# Mutations in an antibody Fv directed at a phage-like protein

The target was a phage-like protein, possibly a single domain of it. Its site combined a partly hydrophobic β-strand surface with adjoining loops.

Target sequence: MKAHVSSREYQDNGNKRIYTLTDGSVVIEYPNLPGKSRFNFFNHCGNTVHKNQQRVAMKQAVEHHKKQWKVKP

Starting Fv: VH: QVQLVQSGAEVKKPGSSVKVSCKASGYTFDNYLISWVRQAPGQGLEYLGYINPLYDFSNYNDKFKGRVTITADKSTSTAYMELSSLRSEDTAVYYCARLWDMYNPDGKAVWGQGTMVTVSS VL: DVVMTQSPLSLPVTLGQPASISCRSSQSLLDSNGNSSLYWFQQRPGQSPRRLIYKASNRDSGVPDRFSGSGSGTDFTLKISRVEAEDVGVYYCMQTMGKPNTFGQGTKLEIK

Here is the predicted structure of the unmutated complex.
Amino acid sequence: MKAHVSSREYQDNGNKRIYTLTDGSVVIEYPNLPGKSRFNFFNHCGNTVHKNQQRVAMKQAVEHHKKQWKVKP
Amino acid sequence: QVQLVQSGAEVKKPGSSVKVSCKASGYTFDNYLISWVRQAPGQGLEYLGYINPLYDFSNYNDKFKGRVTITADKSTSTAYMELSSLRSEDTAVYYCARLWDMYNPDGKAVWGQGTMVTVSS
Amino acid sequence: DVVMTQSPLSLPVTLGQPASISCRSSQSLLDSNGNSSLYWFQQRPGQSPRRLIYKASNRDSGVPDRFSGSGSGTDFTLKISRVEAEDVGVYYCMQTMGKPNTFGQGTKLEIK
């Protein structure tokens, strides 16, 4: 079963977005940071996800969520 | 030298809340997750959740239905666990633990001494 | 939740003899890196738990080499090659593959 965003939280006056996925994994977005620093990926234990395949899947879930809920890019 | 020191024992009435502190020393607080685990008298271990202090986010065992809140104060190197709407079955020893670092799950594990929370009328 | 089943739940052992504790998971703990997300903890009477083994088979610093972990996937074993008096306590396995992290029921090791 594919993980999807189950909740979104804003911090730092909107400059930090926290997405929790249905499998318990977490994506942190800093919309004002470039490239590699914009997205940070954590498994459900809170450890950094290093595997590119998994990071891509998590990012895709976040991008789908942003489109569905009109979250500012 | 790595140490987690917890606040003292608490006696609470049903329906109230408890907040347990966990002060860390001997390491860079921000670089490690703090987990919370409880143990009812004579029973096994139950995982409650963790906080990532560097990115300031928490994650919880859904069993607690939003009754648990885990926070950290980086300036004092202290994590907190708050459990609300207490019931008698919440009577347990509550542990904080550094079970793995956020980059390497094979980092050194350290446990606090435990905090007994007794819920009785 | 991932269910972790330990056996035996009570383990009386003669000093100097080997001990073996089994832990079985309801689903595979093998992650995408080929590691098993399985940990062993020891809790001596009146003390906080102590991690012995991480990623199924890796011994923590300061843990005597008489302790060893083995297994992969769903079946795991903690072995003590020669039990000493200080080994008395309860041993727990824990998985971190599925949310929430879950522990086995514990195995109480006693000297008979």
């Amino acid at each position: 079963m594919k993980a999807h965003v189950s909740s979104r939280e804003y911090q730092d006056n909107g400059n930090k977005r926290i997405y929790t996925l249905t499998d318990g994994s977490v994506v942190i977005e800093y919309p004002n940071l470039p490239g590699k620093s914009r997205f940070n990926f954590f498994n459900h234990c809170g450890n950094t996800v290093h595997k590119n395949q998994q990071r891509v899947a998590m990012k895709q879930a976040v991008e789908h969520h942003k489109k569905q809920w009109k979250v500012k890019p | 030298q790595v140490q987690l020191v917890q606040s003292g024992a608490e006696v609470k009435k049903p329906g109230s809340s408890v907040k347990v502190s966990c002060k860390a020393s001997g390491y860079t607080f921000d670089n490690y997750l703090i987990s919370w685990v409880r143990q009812a008298p004579g029973q096994g271990l139950e995982y409650l959740g963790y906080i990532n202090p560097l990115y300031d986010f928490s994650n919880y065992n859904d069993k607690f239905k939003g009754r648990v809140t885990i926070t950290a104060d980086k300036s004092t190197s202290t994590a907190y666990m708050e459990l609300s709407s207490l019931r008698s079955e919440d009577t347990a020893v509550y542990y904080c633990a550094r079970l793995w670092d956020m980059y390497n799950p094979d980092g050194k594990a350290v446990w606090g001494q435990g905090t007994m929370v007794t819920v009785s009328s | 939740d991932v269910v972790m089943t330990q056996s035996p739940l009570s383990l009386p052992v003669t000093l100097g003899q080997p001990a073996s504790i089994s832990c079985r998971s309801s689903q595979s703990l093998l992650d995408s890196n080929g590691n098993s997300s399985l940990y062993w903890f020891q809790q001596r009477p009146g003390q906080s738990p102590r991690r012995l083994i991480y990623k199924a088979s890796n011994r923590d610093s300061g843990v005597p080499d008489r302790f060893s972990g083995s297994g992969s996937g769903t079946d795991f074993t903690l072995k003590i090659s020669r039990v000493e008096a200080e080994d008395v306590g309860v041993y727990y396995c824990m998985q971190t593959m599925g949310k929430p992290n879950t522990f086995g029921q514990g195995t109480k090791l006693e000297i008979k």

All structures and binding effects described here were computed, not measured. The prefixes H: and L: mark the antibody's heavy and light chains, each numbered sequentially, and unprefixed residues belong to the target.

Initially, H:Tyr55 and H:Phe57 of CDR-H2 covered the strands around Phe42, while H:Leu33, H:Tyr50, H:Trp100 and CDR-L3 met the His44–Gly46 loop. Each step mutated the parent sequence, meaning the best design up to that point.

## Step 1: L:p.Lys99Gly

L:p.Lys99Gly was predicted to diminish affinity sharply and was discarded. The CDR-L3 lysine had rested against His44, whereas glycine only grazed it. Removing the long side chain probably deprived the histidine ring of support and may have loosened the antibody loop.

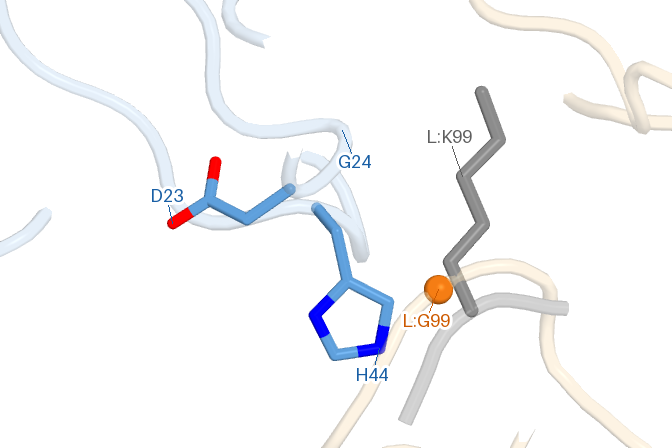
L:p.Lys99Gly near Asp23, Gly24 and His44, with the old side chain in gray, the new residue in orange and target residues in blue. Each close-up shows one of several predicted models, with close polar atoms joined by dashes; the text goes by what most predictions agree on, which may be fewer bonds.

## Step 2: H:p.Phe29Leu, H:p.Trp100Lys, H:p.Met102Pro and L:p.Lys99Phe

Relative to the parent sequence, these mutations strongly disfavored modelled complex formation and were dropped. Previously, H:Trp100 had packed against Cys45 and hydrogen-bonded to its backbone, H:Met102 had paired backbones with Thr48, and L:Lys99 had contacted His44. H:Phe29 had lacked steady contact. The variant could not be placed reliably, so no individual cause could be identified.

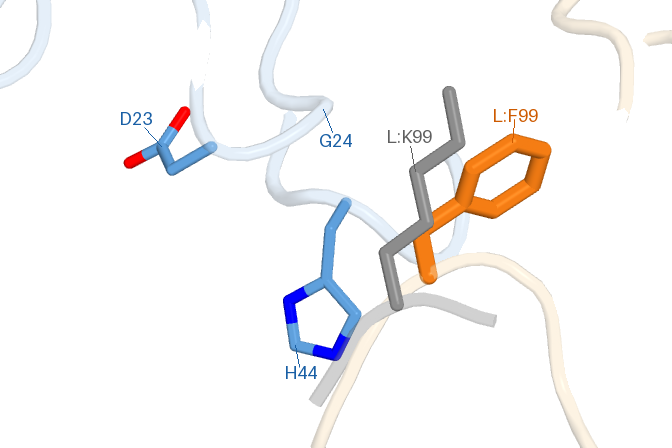
L:p.Lys99Phe beside Asp23, Gly24 and His44.

## Step 3: H:p.Asn59Ile

As computed, H:p.Asn59Ile was a large loss for binding, and the parent sequence stood. The asparagine's hydrogen bond to the Gly24 backbone gave way to packing against Val26, while H:Tyr50 and L:Lys99 both lost their packing with His44. Hydrophobic contact was apparently a poor substitute for a polar anchor here.

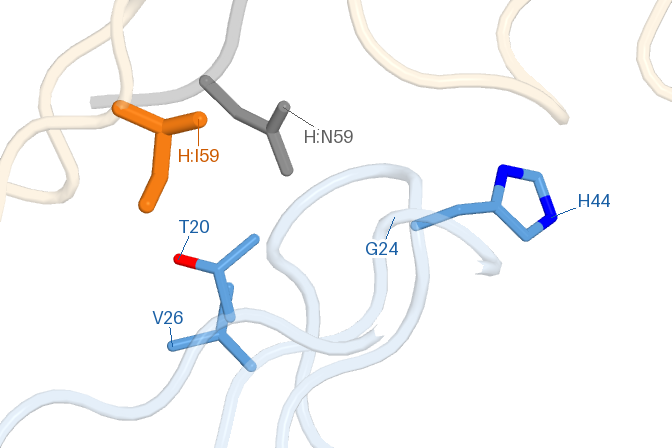
H:p.Asn59Ile with Thr20, Gly24, Val26 and His44.

## Step 4: H:p.Phe57Leu

H:p.Phe57Leu seemed to diminish predicted affinity and was not retained. Leucine still met Val26, Ile28 and Phe42, but no longer Ile18. Elsewhere, H:Tyr50 stopped packing against His44 and H:Asn59 lost its bond to Gly24. The broad aromatic ring may have seated CDR-H2 on the strands better than a smaller, branched side chain could.

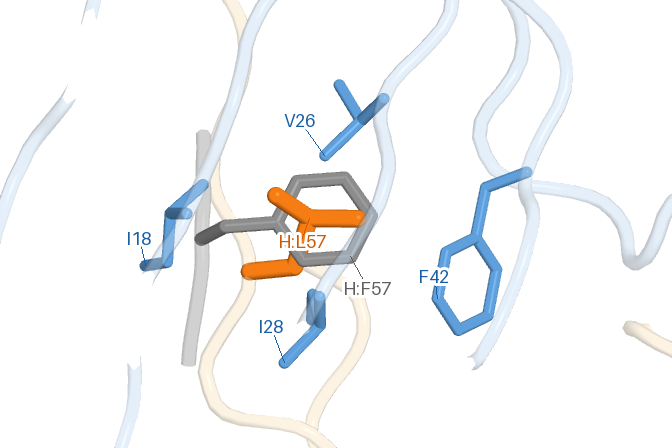
H:p.Phe57Leu among Ile18, Val26, Ile28 and Phe42.

## Step 5: H:p.Phe57Ile, L:p.Asn35Asp, L:p.Lys99Ala and L:p.Asn101Ile

This set was predicted to disfavor complex formation greatly relative to the parent sequence, which was kept. It removed the H:Phe57 ring from the hydrophobic patch and shortened L:Lys99 beside His44. L:Asn101 had only brushed His44 and Cys45, and L:Asn35 had made no stable contact. No dependable binding geometry emerged, leaving the first two mutations as plausible but unproven causes.

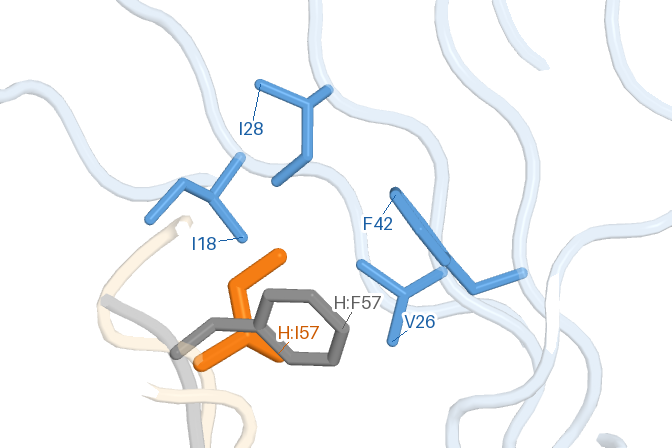
H:p.Phe57Ile, with the variant overlaid on the earlier design's pose, near Ile18, Val26, Ile28 and Phe42.

## Step 6: H:p.Asp56Thr, H:p.Pro105Ala, L:p.Asn33Asp and L:p.Thr96Ser

In the models, this combination made little difference to binding and was not adopted. H:Thr56 gained a hydrogen bond from its backbone to Lys16, and L:Asp33 turned a marginal contact with Lys51 into a salt bridge. Conversely, L:Ser96 kept the bond to His44 but lost packing against Cys45, and H:Ala105 lost a faint contact with Asn47. Gains and losses may have cancelled.

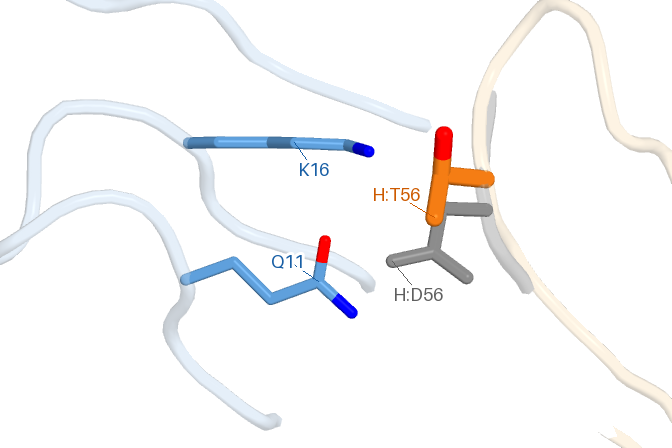
H:p.Asp56Thr next to Gln11 and Lys16.

## Step 7: H:p.Tyr55Trp, H:p.Asp101Thr, H:p.Met102Tyr and L:p.Gly98Tyr

Together, these mutations diminished computed affinity and were rejected. H:Trp55 preserved the tyrosine's contacts with Lys16, Tyr30, Asn40 and Phe42 and added Ile28. H:Tyr102 kept the backbone pairing with Thr48 but lost further hydrogen bonding to it. H:Thr101 and L:Tyr98, like their predecessors, scarcely reached Asn47 and His44, respectively. These modest changes did not clearly explain the decline.

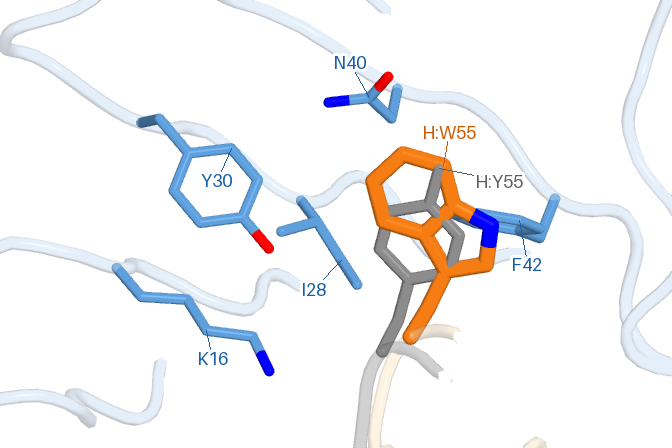
H:p.Tyr55Trp with Lys16, Ile28, Tyr30, Asn40 and Phe42.

## Step 8: H:p.Leu33Val, H:p.Phe57Ile, H:p.Trp100Phe and H:p.Met102Glu

Compared with the parent sequence, this group disfavored predicted complex formation and was set aside. H:Val33 still lay against Gly46, but H:Ile57 lost Ile18 and H:Glu102 disengaged from Thr48. H:Phe100 packed against Cys45 without bonding to its backbone, consistent with phenylalanine lacking the indole NH donor. Reduced hydrogen bonding and the missing ring at H:57 could both have contributed.

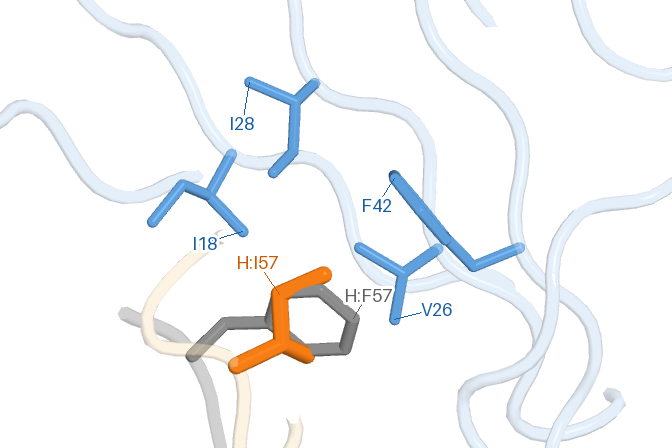
H:p.Phe57Ile facing Ile18, Val26, Ile28 and Phe42.

## Step 9: H:p.Asn59Tyr

By prediction, H:p.Asn59Tyr was a severe loss for binding and was discarded. It removed the amide that had bonded to the Gly24 backbone, and the variant's position on the target was uncertain. Taken with the isoleucine result, this suggested a need for a compact polar side chain.

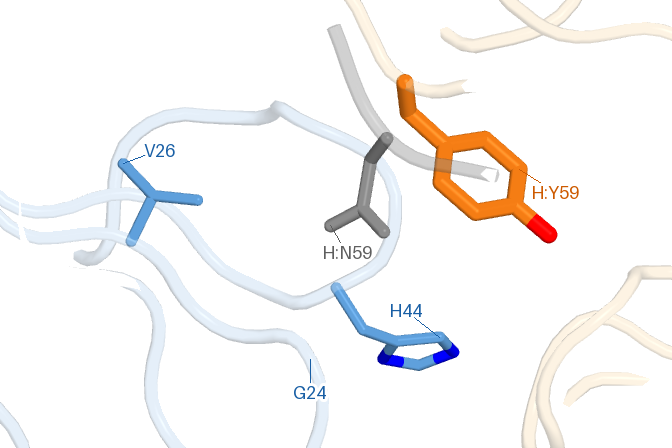
H:p.Asn59Tyr near Gly24, Val26 and His44.

## Step 10: L:p.Met97Arg

L:p.Met97Arg seemed to enhance predicted affinity and entered the parent sequence. Methionine had hydrogen-bonded to His44 through its backbone, whereas arginine made only glancing contact, so the contacts did not account for the gain.

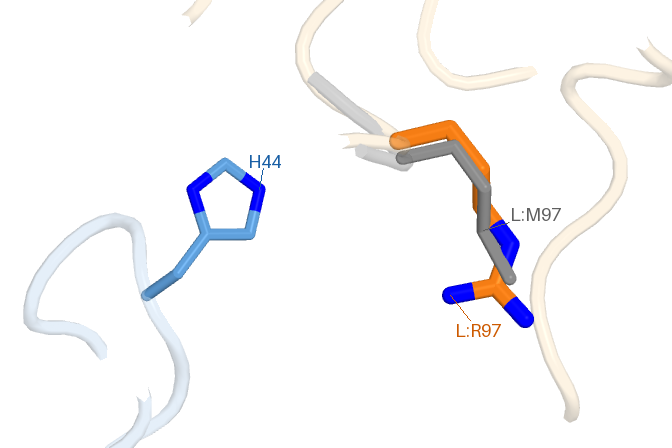
L:p.Met97Arg beside His44.

## Step 11: H:p.Tyr50Val, H:p.Tyr55Pro, H:p.Tyr103Leu and L:p.Asn33Ser

Relative to the new parent sequence, these mutations heavily disfavored computed complex formation and were dropped. H:Tyr50 had lain along His44–Gly46, bonding to that loop's backbone, and H:Tyr55 had covered Tyr30, Asn40 and Phe42. H:Tyr103 and L:Asn33 had merely skimmed Asn47 and Lys51, respectively. No trustworthy arrangement was obtained, although removing the CDR-H2 rings offered a likely explanation.

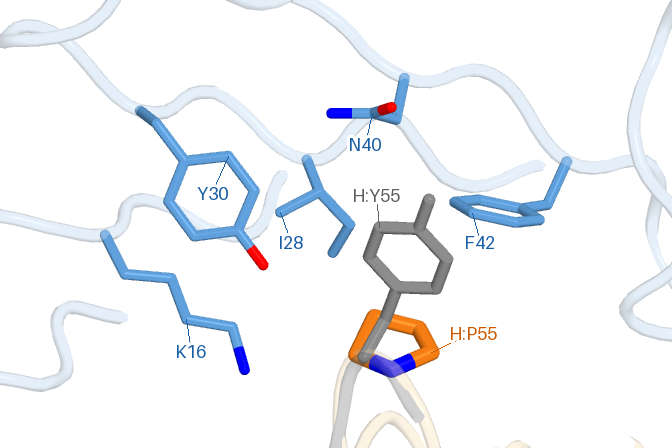
H:p.Tyr55Pro, with the variant superimposed on the earlier design's pose, near Lys16, Ile28, Tyr30, Asn40 and Phe42.

## Step 12: H:p.Leu33Val

As modelled, H:p.Leu33Val alone was a gain for binding and was carried forward. Both side chains packed against Gly46 from CDR-H1. With valine, however, H:Phe57 exchanged Ile18 for Gly46, and H:Tyr50 lost its bond to the His44 backbone. The shorter side chain may have let its neighbors settle around the glycine. Its benefit had presumably been masked by the accompanying mutations in step 8.

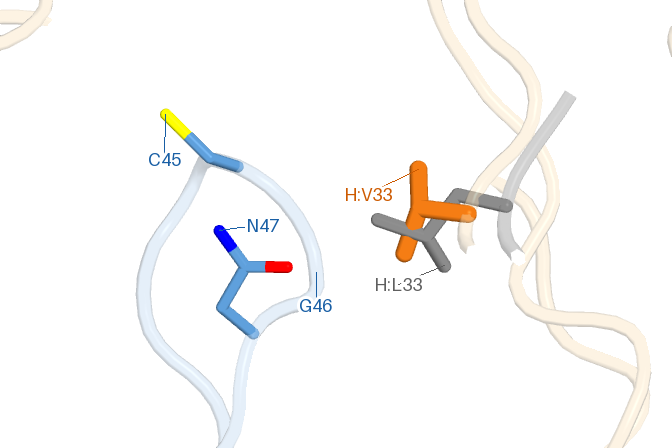
H:p.Leu33Val alongside Cys45, Gly46 and Asn47.

## Step 13: L:p.Lys99Phe

L:p.Lys99Phe was predicted to diminish affinity markedly and was rejected. Phenylalanine reached Gly24 as well as His44, and new hydrogen bonds linked H:Asp56 to Lys16, L:Ser32 to Lys51 and L:Arg97 to His44. However, packing was lost between H:Tyr50 and His44, H:Tyr55 and Tyr30, and H:Trp100 and Asn47. The rigid ring may have shifted the interface at the expense of the heavy-chain aromatics.

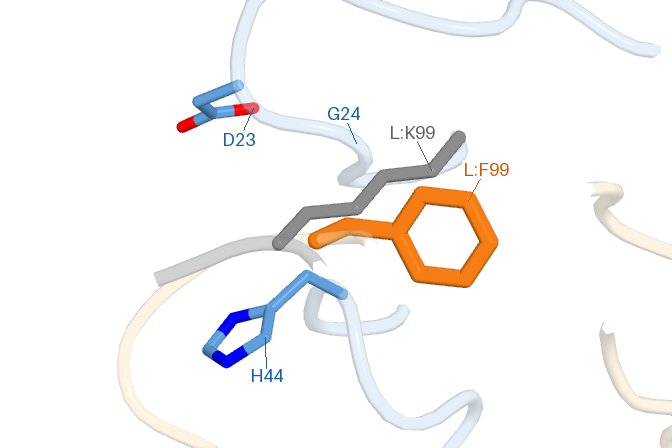
L:p.Lys99Phe with Asp23, Gly24 and His44.

## Step 14: L:p.Asn33Glu

L:p.Asn33Glu left predicted complex formation essentially unaffected, and the parent sequence was retained. This CDR-L1 asparagine had by then formed a hydrogen bond to Lys51, which glutamate hardly touched, while the H:Met102 backbone regained a bond to Thr48. A nearby negative charge was apparently insufficient without suitable geometry.

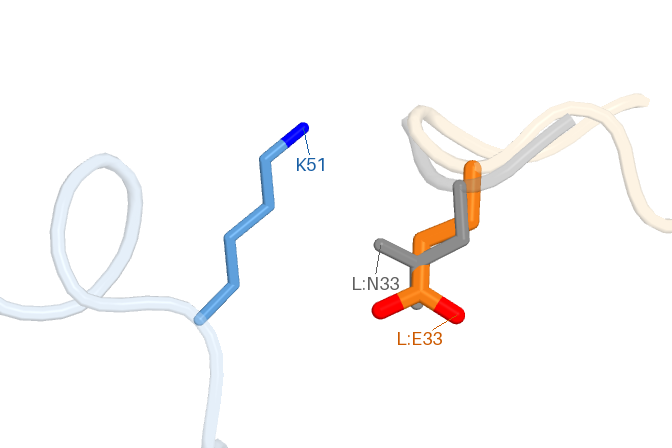
L:p.Asn33Glu near Lys51.

## Step 15: H:p.Met102Asn, L:p.Ser32Asp, L:p.Asn33Asp and L:p.Gly98Arg

By computation, this combination was a gain for binding and was adopted. L:Asp33 replaced the hydrogen bond to Lys51 with packing and a salt bridge. L:Asp32 lost the serine's backbone bond to that lysine, H:Asn102 lost the pairing with Thr48, and L:Arg98 remained peripheral to His44. The adjacent carboxylates may have complemented the lysine's positive charge, but no mutation was isolated, and the same salt bridge had accompanied a neutral result in step 6.

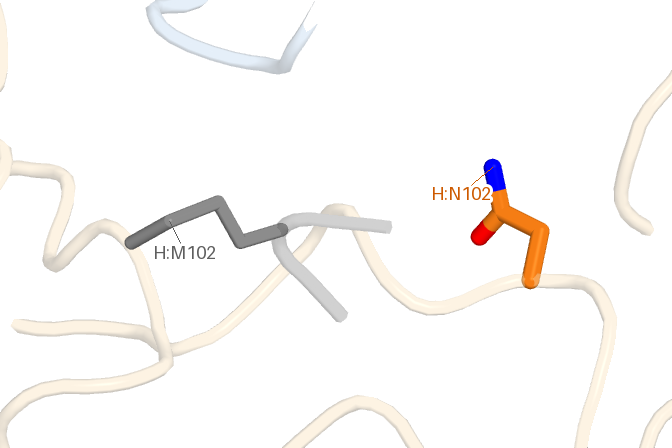
H:p.Met102Asn, with the old binder laid onto the new pose and no target residue near enough to draw.

## Final design and preferences of the target

The step 15 design was the best overall and was predicted to bind far better than the starting Fv. It carried H:p.Leu33Val, H:p.Met102Asn, L:p.Ser32Asp, L:p.Asn33Asp, L:p.Met97Arg and L:p.Gly98Arg, and its interface was modelled with confidence.

Final Fv: VH: QVQLVQSGAEVKKPGSSVKVSCKASGYTFDNYVISWVRQAPGQGLEYLGYINPLYDFSNYNDKFKGRVTITADKSTSTAYMELSSLRSEDTAVYYCARLWDNYNPDGKAVWGQGTMVTVSS VL: DVVMTQSPLSLPVTLGQPASISCRSSQSLLDDDGNSSLYWFQQRPGQSPRRLIYKASNRDSGVPDRFSGSGSGTDFTLKISRVEAEDVGVYYCMQTRRKPNTFGQGTKLEIK

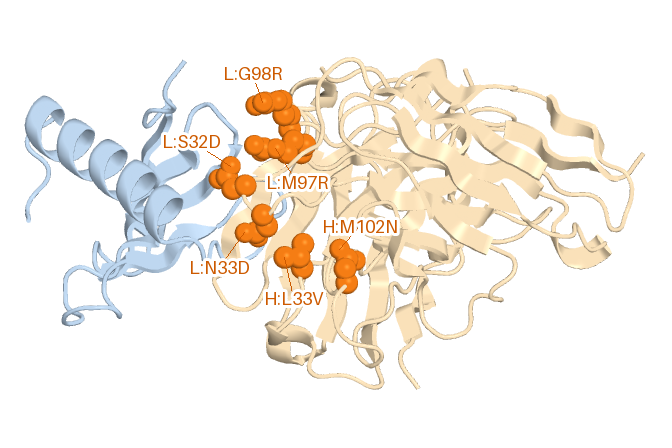
The whole final complex, with the target in pale blue, the binder in pale orange and side chains differing from the start as orange spheres.

The predictions favored an aromatic core: H:Tyr55 and H:Phe57 over the strands around Ile28 and Phe42, H:Tyr50 along His44–Gly46, and H:Trp100 against Cys45 and Asn47. Polar groups secured the target backbone, with H:Asn59 bonding to Gly24, and H:Tyr50 and H:Asn52 to Gly46. L:Thr96 and L:Lys99 held His44.

Around that core, they favored valine over leucine at H:33 and, for unclear reasons, arginine over methionine at L:97. Aspartates facing Lys51 were favored as part of a combination, in which the Thr48 contact proved dispensable. The predictions argued against replacing the H:Phe57 ring with an aliphatic side chain, placing hydrophobic or bulky residues at H:59, and exchanging the long, flexible L:Lys99 for either a minimal or an aromatic residue.